# Molecular recognition of a DUF2283 protein by a helical minibinder

The target is a small bacterial protein containing a DUF2283 domain. Its binding site combines a helix rich in nonpolar side chains with neighboring strands and loops, where hydrophobic, polar and charged groups mingle.

Target sequence: MKVKYSRDVDILSIRLSDDPFDHAEESEGIITHFSKQGKPVLLEIQGARDFLLSSITSLIEESEVTLP

Starting minibinder, 81 residues: SEDEKMLREFLELLGKAPEATPEEYAEFFKKYPKVAKFMLSKPGGKSLKKLHEKLGDDEMIEILAAMMNTLMKEIAKELNQ

Backbone model:
């Protein structure tokens, strides 16, 4: 697994396999690249920083814990 | 409570950036799989949920850990400027 973050465009790229990719699907700012056999080979997360921070904030709000 | 313990451990891990390792994030998600599930259920998480169905739990935890490690290191660099 190889990880690259492109700060200028806020894209996190995660290479899952060295297999050649054939096609991609995009949903909600996430592009998944698949091999001809349908295996995920590359994941591209647009707005990766916003996704992470939003997820952390939601987790804290859902937990409603009082910290010391 | 388990939620208080989980959140305290999570915040301690986040506060270790940039020194935290991908293995530490993965261990946290393995200990608290509900947190990984919660993050995968967020908007933008629909694509990750489909990916989870193809890859399984262990690989999805490693993807989440790689995200956390990489992005928390970037955030820590920004705070040091």
């Amino acid at each position: 697994m190889k990880v690259k973050y492109s700060r200028d465009v806020d894209i996190l790229s995660i290479r899952l396999s060295d297999d050649p990719f054939d096609h991609a699907e995009e949903s909600e700012g996430i592009i998944t690249h698949f091999s001809k056999q349908g295996k995920p080979v590359l994941l591209e997360i647009q707005g990766a920083r916003d996704f992470l921070l939003s997820s952390i904030t939601s987790l804290i709000e859902e937990s409603e814990v009082t910290l010391p | 409570s388990e939620d208080e313990k989980m959140l305290r451990e999570f915040l301690e891990l986040l506060g270790k950036a940039p020194e935290a390792t991908p293995e530490e994030y993965a261990e946290f998600f393995k200990k608290y799989p509900k947190v990984a599930k919660f993050m995968l259920s967020k908007p933008g998480g629909k694509s990750l949920k489909k990916l989870h169905e193809k890859l399984g739990d262990d690989e999805m935890i490693e993807i989440l850990a790689a995200m956390m490690n990489t992005l928390m290191k970037e955030i820590a660099k920004e705070l040091n400027q």

All structures and binding effects described here are computed predictions; none is a measurement. Each design applies script-chosen mutations to the best binder so far, called the incumbent, and is compared with it. Target residues are labeled as such, and all others belong to the binder.

## 1. E74D

Glu74, in binder helix 5, rests against target Tyr5. Shortening it to aspartate is predicted neither to help nor to hurt binding, so the starting design remains the incumbent. Asp74 keeps that contact and adds a salt bridge to target Arg7. Packing lost at Leu11 and Leu48 may offset the new charge pair.

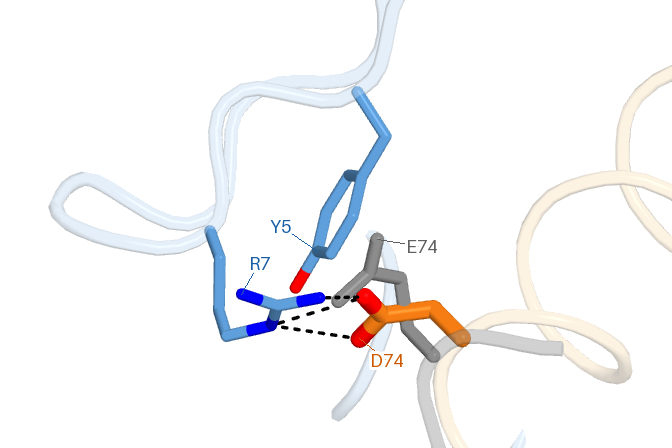
E74D beside target Tyr5 and Arg7, with the old side chain in gray, the new one in orange and target residues in blue. The close-ups each come from a single predicted structure, whose polar contacts are dashed; a bond that most other predictions lack is treated as absent in the text.

## 2. D3E

Asp3, in helix 1, only grazes target Val65. D3E leaves predicted binding essentially as it was and is not retained. Glu3 brushes target Ser63 and Thr66, while Leu48 loses some packing. The longer acid apparently finds no firm partner.

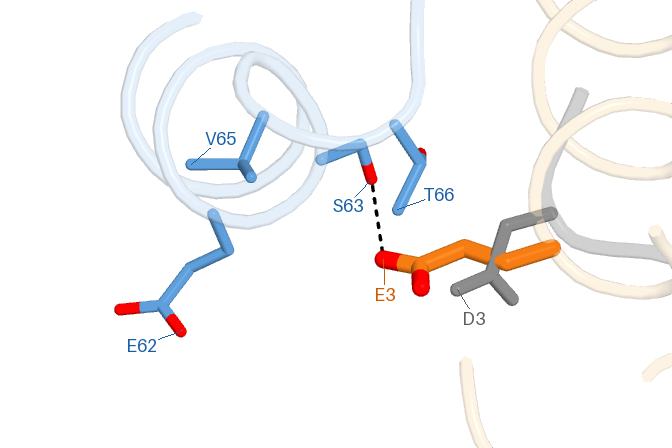
D3E with target Glu62, Ser63, Val65 and Thr66.

## 3. H52E, E59Q, M68Y and E74D

His52 in helix 4 and Glu59 in helix 5 make no lasting contact with the target. Further along helix 5, Met68 meets target Leu52 and Glu74 meets target Tyr5. Judged against the incumbent, these mutations confer improved predicted binding, and all four are carried forward.

Tyr68 spans target Leu52 and Ile56. Asp74 stays against target Tyr5 and engages target Arg7 through a salt bridge and a backbone hydrogen bond. Broader coverage of the target helix plausibly works together with this polar attachment. Credit cannot go to a single mutation, and E74D alone brings no gain in design 1.

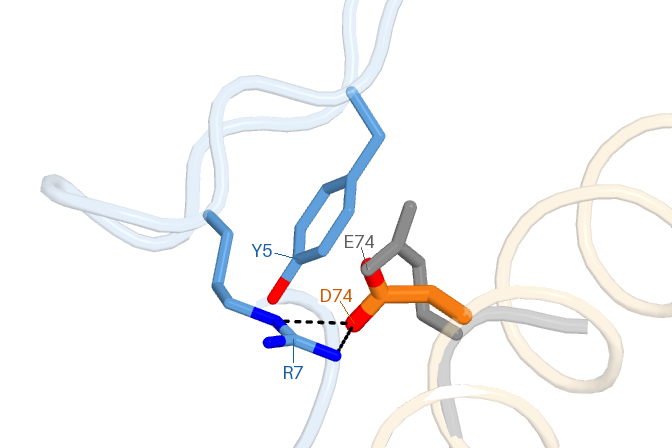
E74D with target Tyr5 and Arg7.

## 4. F10A and K42S

Phe10, in helix 1, covers target Ile56 and Leu59, while loop residue Lys42 lies against target Ser58 and hydrogen-bonds to it. The pair of mutations is expected to make the binder hold the target less well, and is discarded.

Ala10 scarcely reaches target Leu59, and Ser42 gives up the hydrogen bond, only skimming target Phe51. Tyr68 also loses target Ile56. Uncovering the hydrophobic helix face is a likely cost, although the two mutations are not separated.

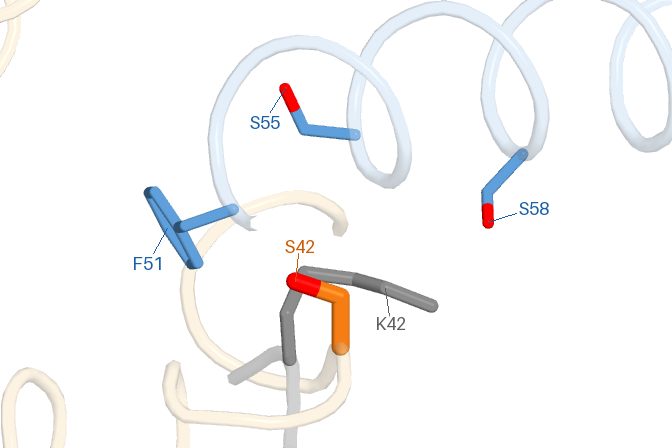
K42S with target Phe51, Ser55 and Ser58.

## 5. S47G

Ser47, in helix 4, sits against target Ile30. Removing its side chain neither helps nor hurts modelled binding, and the incumbent stands. Gly47 lies lightly against target Ser27, Glu28 and Ile30. Lys46 gains contact with target Glu28 as Lys50 loses a salt bridge to target Glu25, suggesting an even exchange in which serine is dispensable.

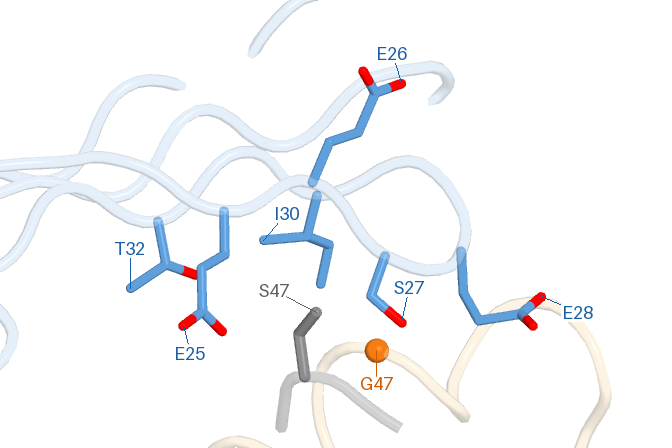
S47G with target Glu25 through Glu28, Ile30 and Thr32.

## 6. S1V and M67T

Ser1, at the binder's tip, has no persistent target partner. Met67, in helix 5, reaches target Leu12, Ile45 and Phe51. The mutations reduce predicted binding and are dropped.

Val1 remains unengaged. Thr67 keeps target Leu12 and Phe51 but loses target Ile45, and Tyr68 parts from target Ile56. Position 67 is the likelier cause, though untested alone: a short, polar, branched side chain should fill this nonpolar space less well than flexible methionine.

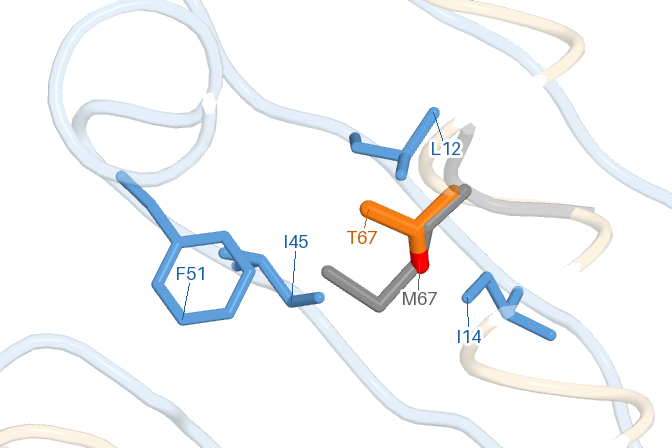
M67T with target Leu12, Ile14, Ile45 and Phe51.

## 7. Y68M and D74E

Tyr68 contacts target Leu52 and Ile56, and Asp74 contacts target Tyr5 and Arg7. Relative to the incumbent, restoring both starting residues confers diminished predicted binding, so neither reversion is kept.

Met68 retains only target Leu52, and Glu74 only target Tyr5. Since Glu52 and Gln59 are still present, the result supports the inference that positions 68 and 74, taken together, contribute to the gain in design 3.

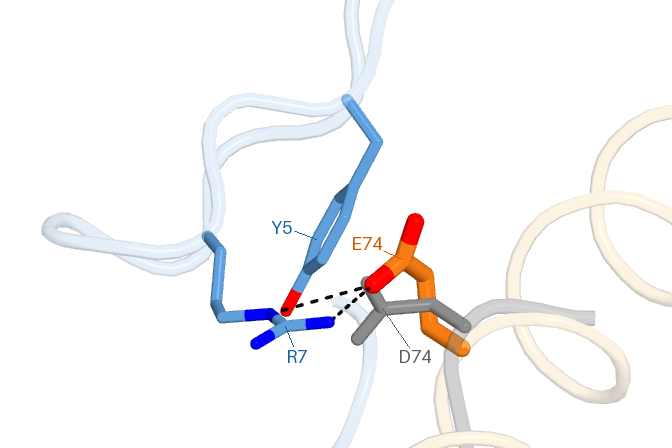
D74E with target Tyr5 and Arg7.

## 8. K42Q

Lys42 touches and hydrogen-bonds to target Ser58. With K42Q the binder is predicted to bind no differently, and lysine stays. The glutamine amide preserves the hydrogen bond, which suggests that a polar group with enough reach serves here without a positive charge.

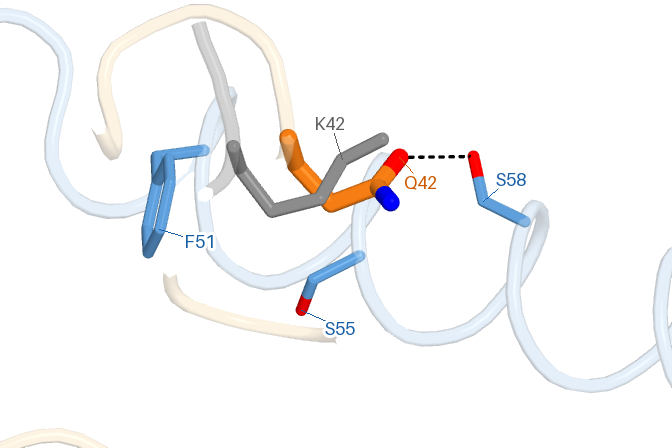
K42Q with target Phe51, Ser55 and Ser58.

## 9. D3L, V35R, F38I and E62Q

Asp3 hydrogen-bonds to target Thr66, and Glu62 in helix 5 grazes target Met1. In helix 3, Val35 meets target Leu59, while Phe38 covers target Ser58, Leu59 and Glu62. Evaluated together, the mutations neither help nor hurt computed binding, and none is adopted.

Leu3 contacts target Ser63. Arg35 hydrogen-bonds to that serine while still touching target Leu59, which Ile38 no longer reaches. Gln62 remains marginal, and Phe10 and Leu14 lose target Ile56. Gains and losses may simply cancel.

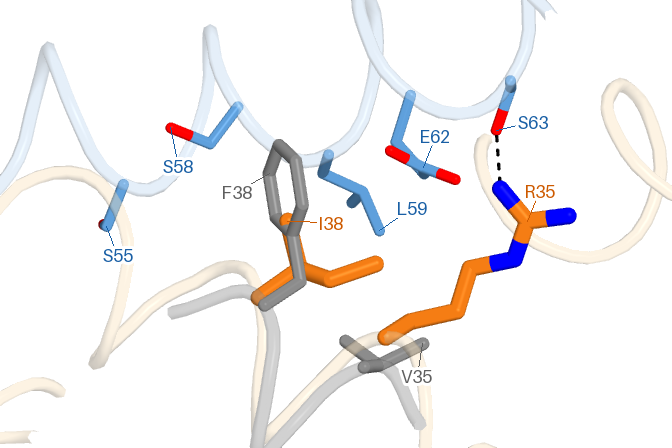
F38I and V35R with target Ser55, Ser58, Leu59, Glu62 and Ser63.

## 10. V35F, F38N, T70I and L71F

Val35 and Phe38 both lie against target Leu59. In helix 5, Thr70 touches target Val3 and Leu12, and Leu71 nestles among target Tyr5, Leu12, Ala48 and Leu52. The net effect of these mutations is to reduce predicted binding, leaving the incumbent in place.

Phe35 adds target Ser55, but Asn38 makes only faint contact with the target helix. Ile70 lies along target Val3, Lys4 and Tyr5, and Phe71 meets target Tyr5, Arg49 and Leu52; both lose target Leu12. Lost aromatic coverage at 38, a poorer fit at 70 and 71, or both could be responsible.

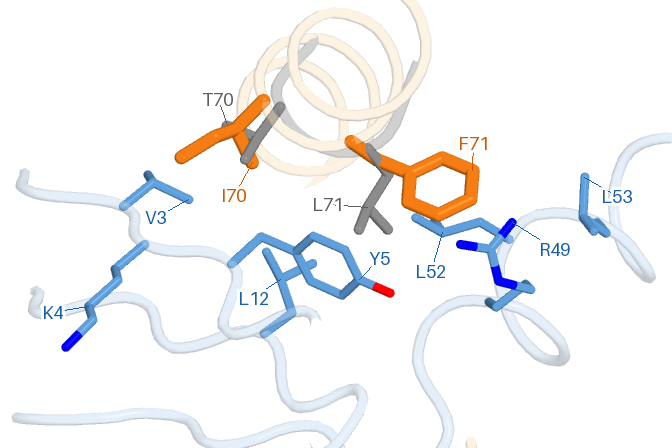
L71F and T70I with target Val3, Lys4, Tyr5, Leu12, Arg49, Leu52 and Leu53.

## 11. D3E

In the present incumbent, Asp3 hydrogen-bonds to target Thr66. On this background D3E confers no change in predicted binding and is set aside. Glu3 makes the same hydrogen bond, so either acid appears adequate.

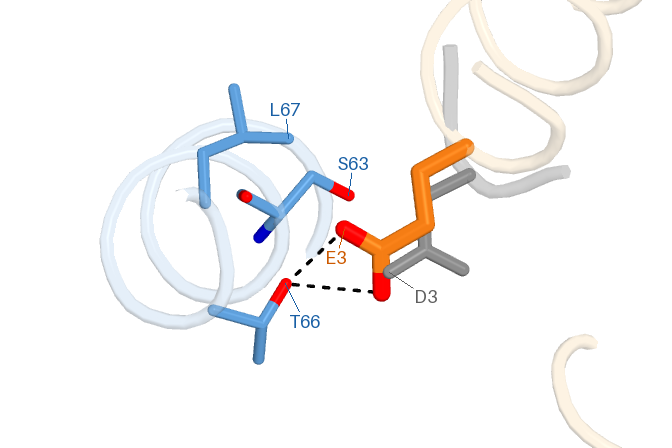
D3E with target Ser63, Thr66 and Leu67.

## 12. L55S

Leu55, in helix 4, leans on target Pro40. L55S is predicted to make the binder bind worse and is rejected. Ser55 hardly reaches the proline, and contacts elsewhere are unchanged. A small hydroxyl-bearing side chain probably cannot replace hydrocarbon against this nonpolar ring.

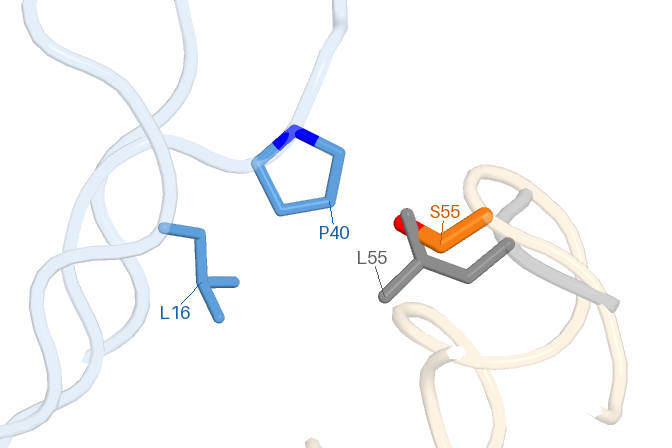
L55S with target Leu16 and Pro40.

## 13. D3E and D74E

Asp3 hydrogen-bonds to target Thr66. Asp74 touches target Tyr5 and holds target Arg7 by a salt bridge and a backbone hydrogen bond. Lengthening both acids hurts modelled binding, so the aspartates stay.

Glu3 loses its hydrogen bond and merely brushes target Leu67. Glu74 keeps the tyrosine contact and the salt bridge, but not the backbone hydrogen bond. Because D3E alone is neutral on this incumbent, D74E is the probable cause. The shorter acid's geometry seems to matter, though design 1 indicates that its advantage depends on the surrounding sequence.

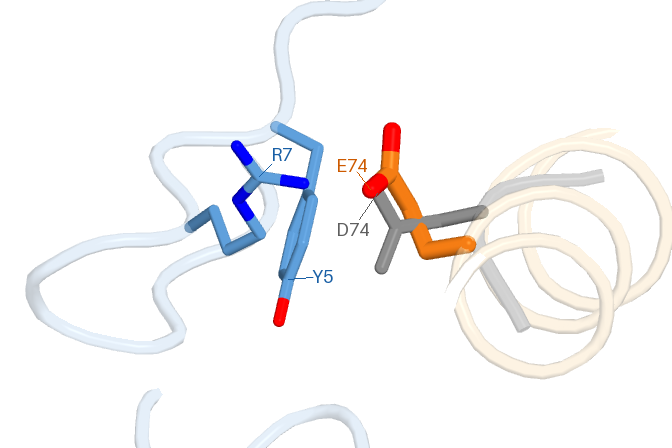
D74E with target Tyr5 and Arg7.

## 14. L55V

Leu55 has target Pro40 as its packing partner. Replacing it with valine boosts predicted binding, and this design becomes the incumbent. Val55 keeps the proline contact, and Pro43 gains one with target Ser55. These contacts do not fully explain the gain. Read alongside L55S, the result suggests that the position prefers a side chain that is compact yet still nonpolar.

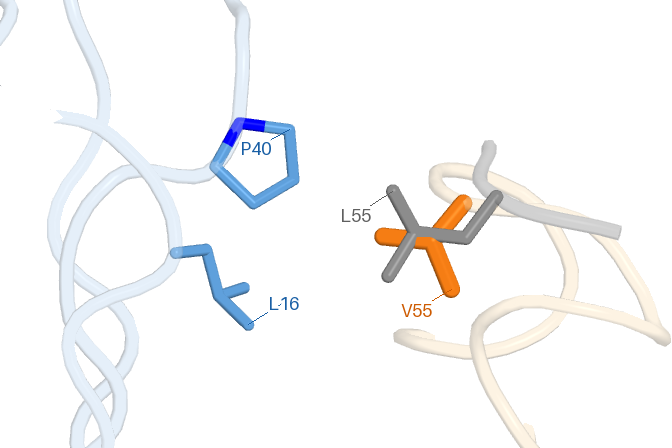
L55V with target Leu16 and Pro40.

## 15. G45A and S47G

Gly45, in the loop before helix 4, grazes target Glu28, with which Ser47 now makes a backbone hydrogen bond. Judged against the incumbent, the mutations confer improved computed binding, and both are carried forward.

Ala45 sets its methyl group against target Phe51. Gly47 loses the hydrogen bond and skims target Ser27, Ile30 and Thr32, while Leu48 regains target Leu43. The neutral result for S47G on an earlier incumbent points toward the new alanine contact, but G45A is not tested alone and the two may cooperate.

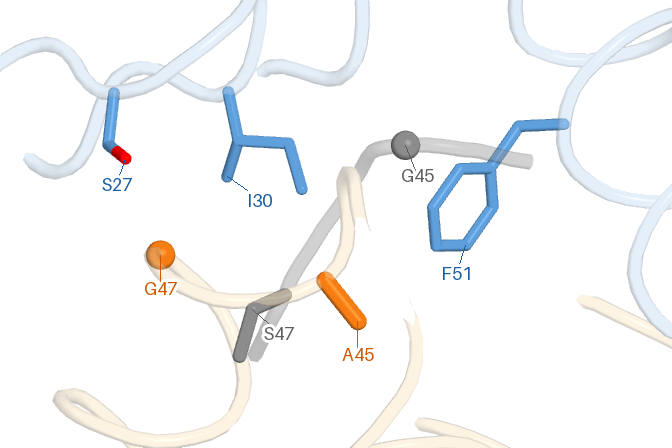
S47G and G45A with target Ser27, Ile30 and Phe51, the old binder superimposed on the new pose.

## 16. F38W and E78D

Phe38 covers target Ser58, Leu59 and Glu62, and Glu78 in helix 5 forms a salt bridge with target Arg49. These mutations make for weaker expected binding and are not kept.

Trp38 touches the same residues, and Asp78 pairs with target Arg7 as well as target Arg49. Met39 loses target Leu59, perhaps displaced by the larger ring, but the contacts offer no clear explanation.

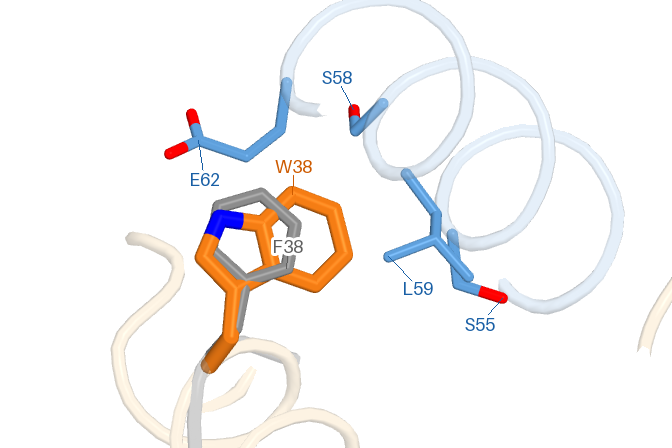
F38W with target Ser55, Ser58, Leu59 and Glu62.

## 17. M72Y

Met72, in helix 5, rests on target Leu52. M72Y hurts predicted binding severely, and methionine stays.

Tyr72 contacts target Leu53 and Ile56 instead. Meanwhile Tyr68 loses a hydrogen bond to target Ser55, Met67 loses target Phe51, and Met39 loses target Leu59. The rigid ring probably cannot occupy the methionine's space and disturbs the packing around it.

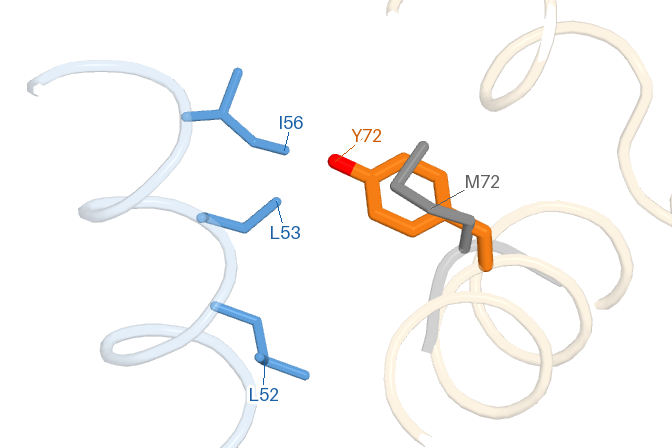
M72Y with target Leu52, Leu53 and Ile56.

## 18. L7V, G47I, K54M and D74E

Leu7, in helix 1, contacts target Ile60 and Ser63. In helix 4, Gly47 skims target Ser27, Ile30 and Thr32, and Lys54 lies across target Phe34 and Pro40. Asp74 engages target Tyr5 and Arg7. Against the incumbent, the combination confers greatly diminished predicted binding and is discarded.

Val7 nearly loses touch with its partners, whereas Met54 and Glu74 keep theirs. Ile47 presses on target Glu25, Glu26, Ile30 and Thr32, and Ala45 loses target Phe51. Bulk at 47 may wedge the adjacent loop away, but the other mutations could share the cost.

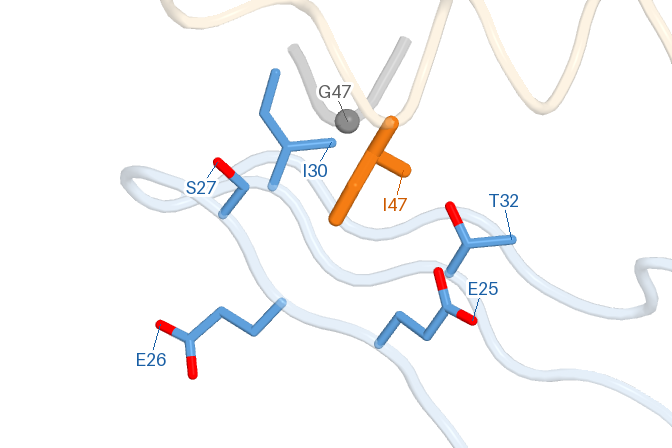
G47I with target Glu25, Glu26, Ser27, Ile30 and Thr32.

## The resulting binder and the target's preferences

Design 15 is the best overall, with a confidently modelled interface and far better predicted binding than the start. It carries G45A, S47G, H52E, L55V, E59Q, M68Y and E74D.

Final sequence: SEDEKMLREFLELLGKAPEATPEEYAEFFKKYPKVAKFMLSKPGAKGLKKLEEKVGDDQMIEILAAMYNTLMKDIAKELNQ

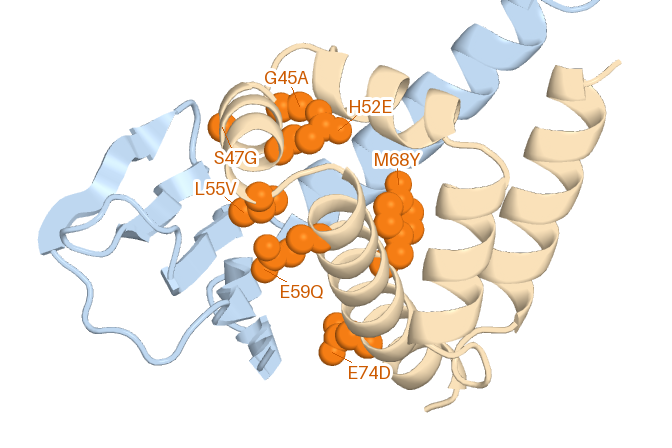
The final complex, with the target in pale blue, the binder in pale orange and side chains that differ from the start as orange spheres.

The predictions favor broad, closely fitted hydrophobic coverage of the target helix. Phe10 and Phe38, supported by aliphatic residues in helices 1 and 3, cover the stretch around target Ile56 and Leu59. Aromatic Tyr68, Leu71 and flexible Met72 surround target Leu52. Long nonpolar side chains at 48 and 67 bridge target Phe51 and the strands. Elsewhere, small residues are favored: valine at 55 against target Pro40, and alanine at 45 against target Phe51, paired with glycine at 47.

Among polar positions, the predictions favor aspartate at 74, facing target Arg7, in designs that carry Tyr68. Glu78 pairs with target Arg49. Position 42 accepts lysine or glutamine, and position 3 either acid.

The clearest things to avoid are tyrosine at 72 and serine at 55. With less certainty, because the mutations come in groups, the predictions also disfavor shortening 7, 10 or 67, enlarging 47 or 71, and placing asparagine or tryptophan at 38. Added contact appears useful only when the surrounding fit survives it.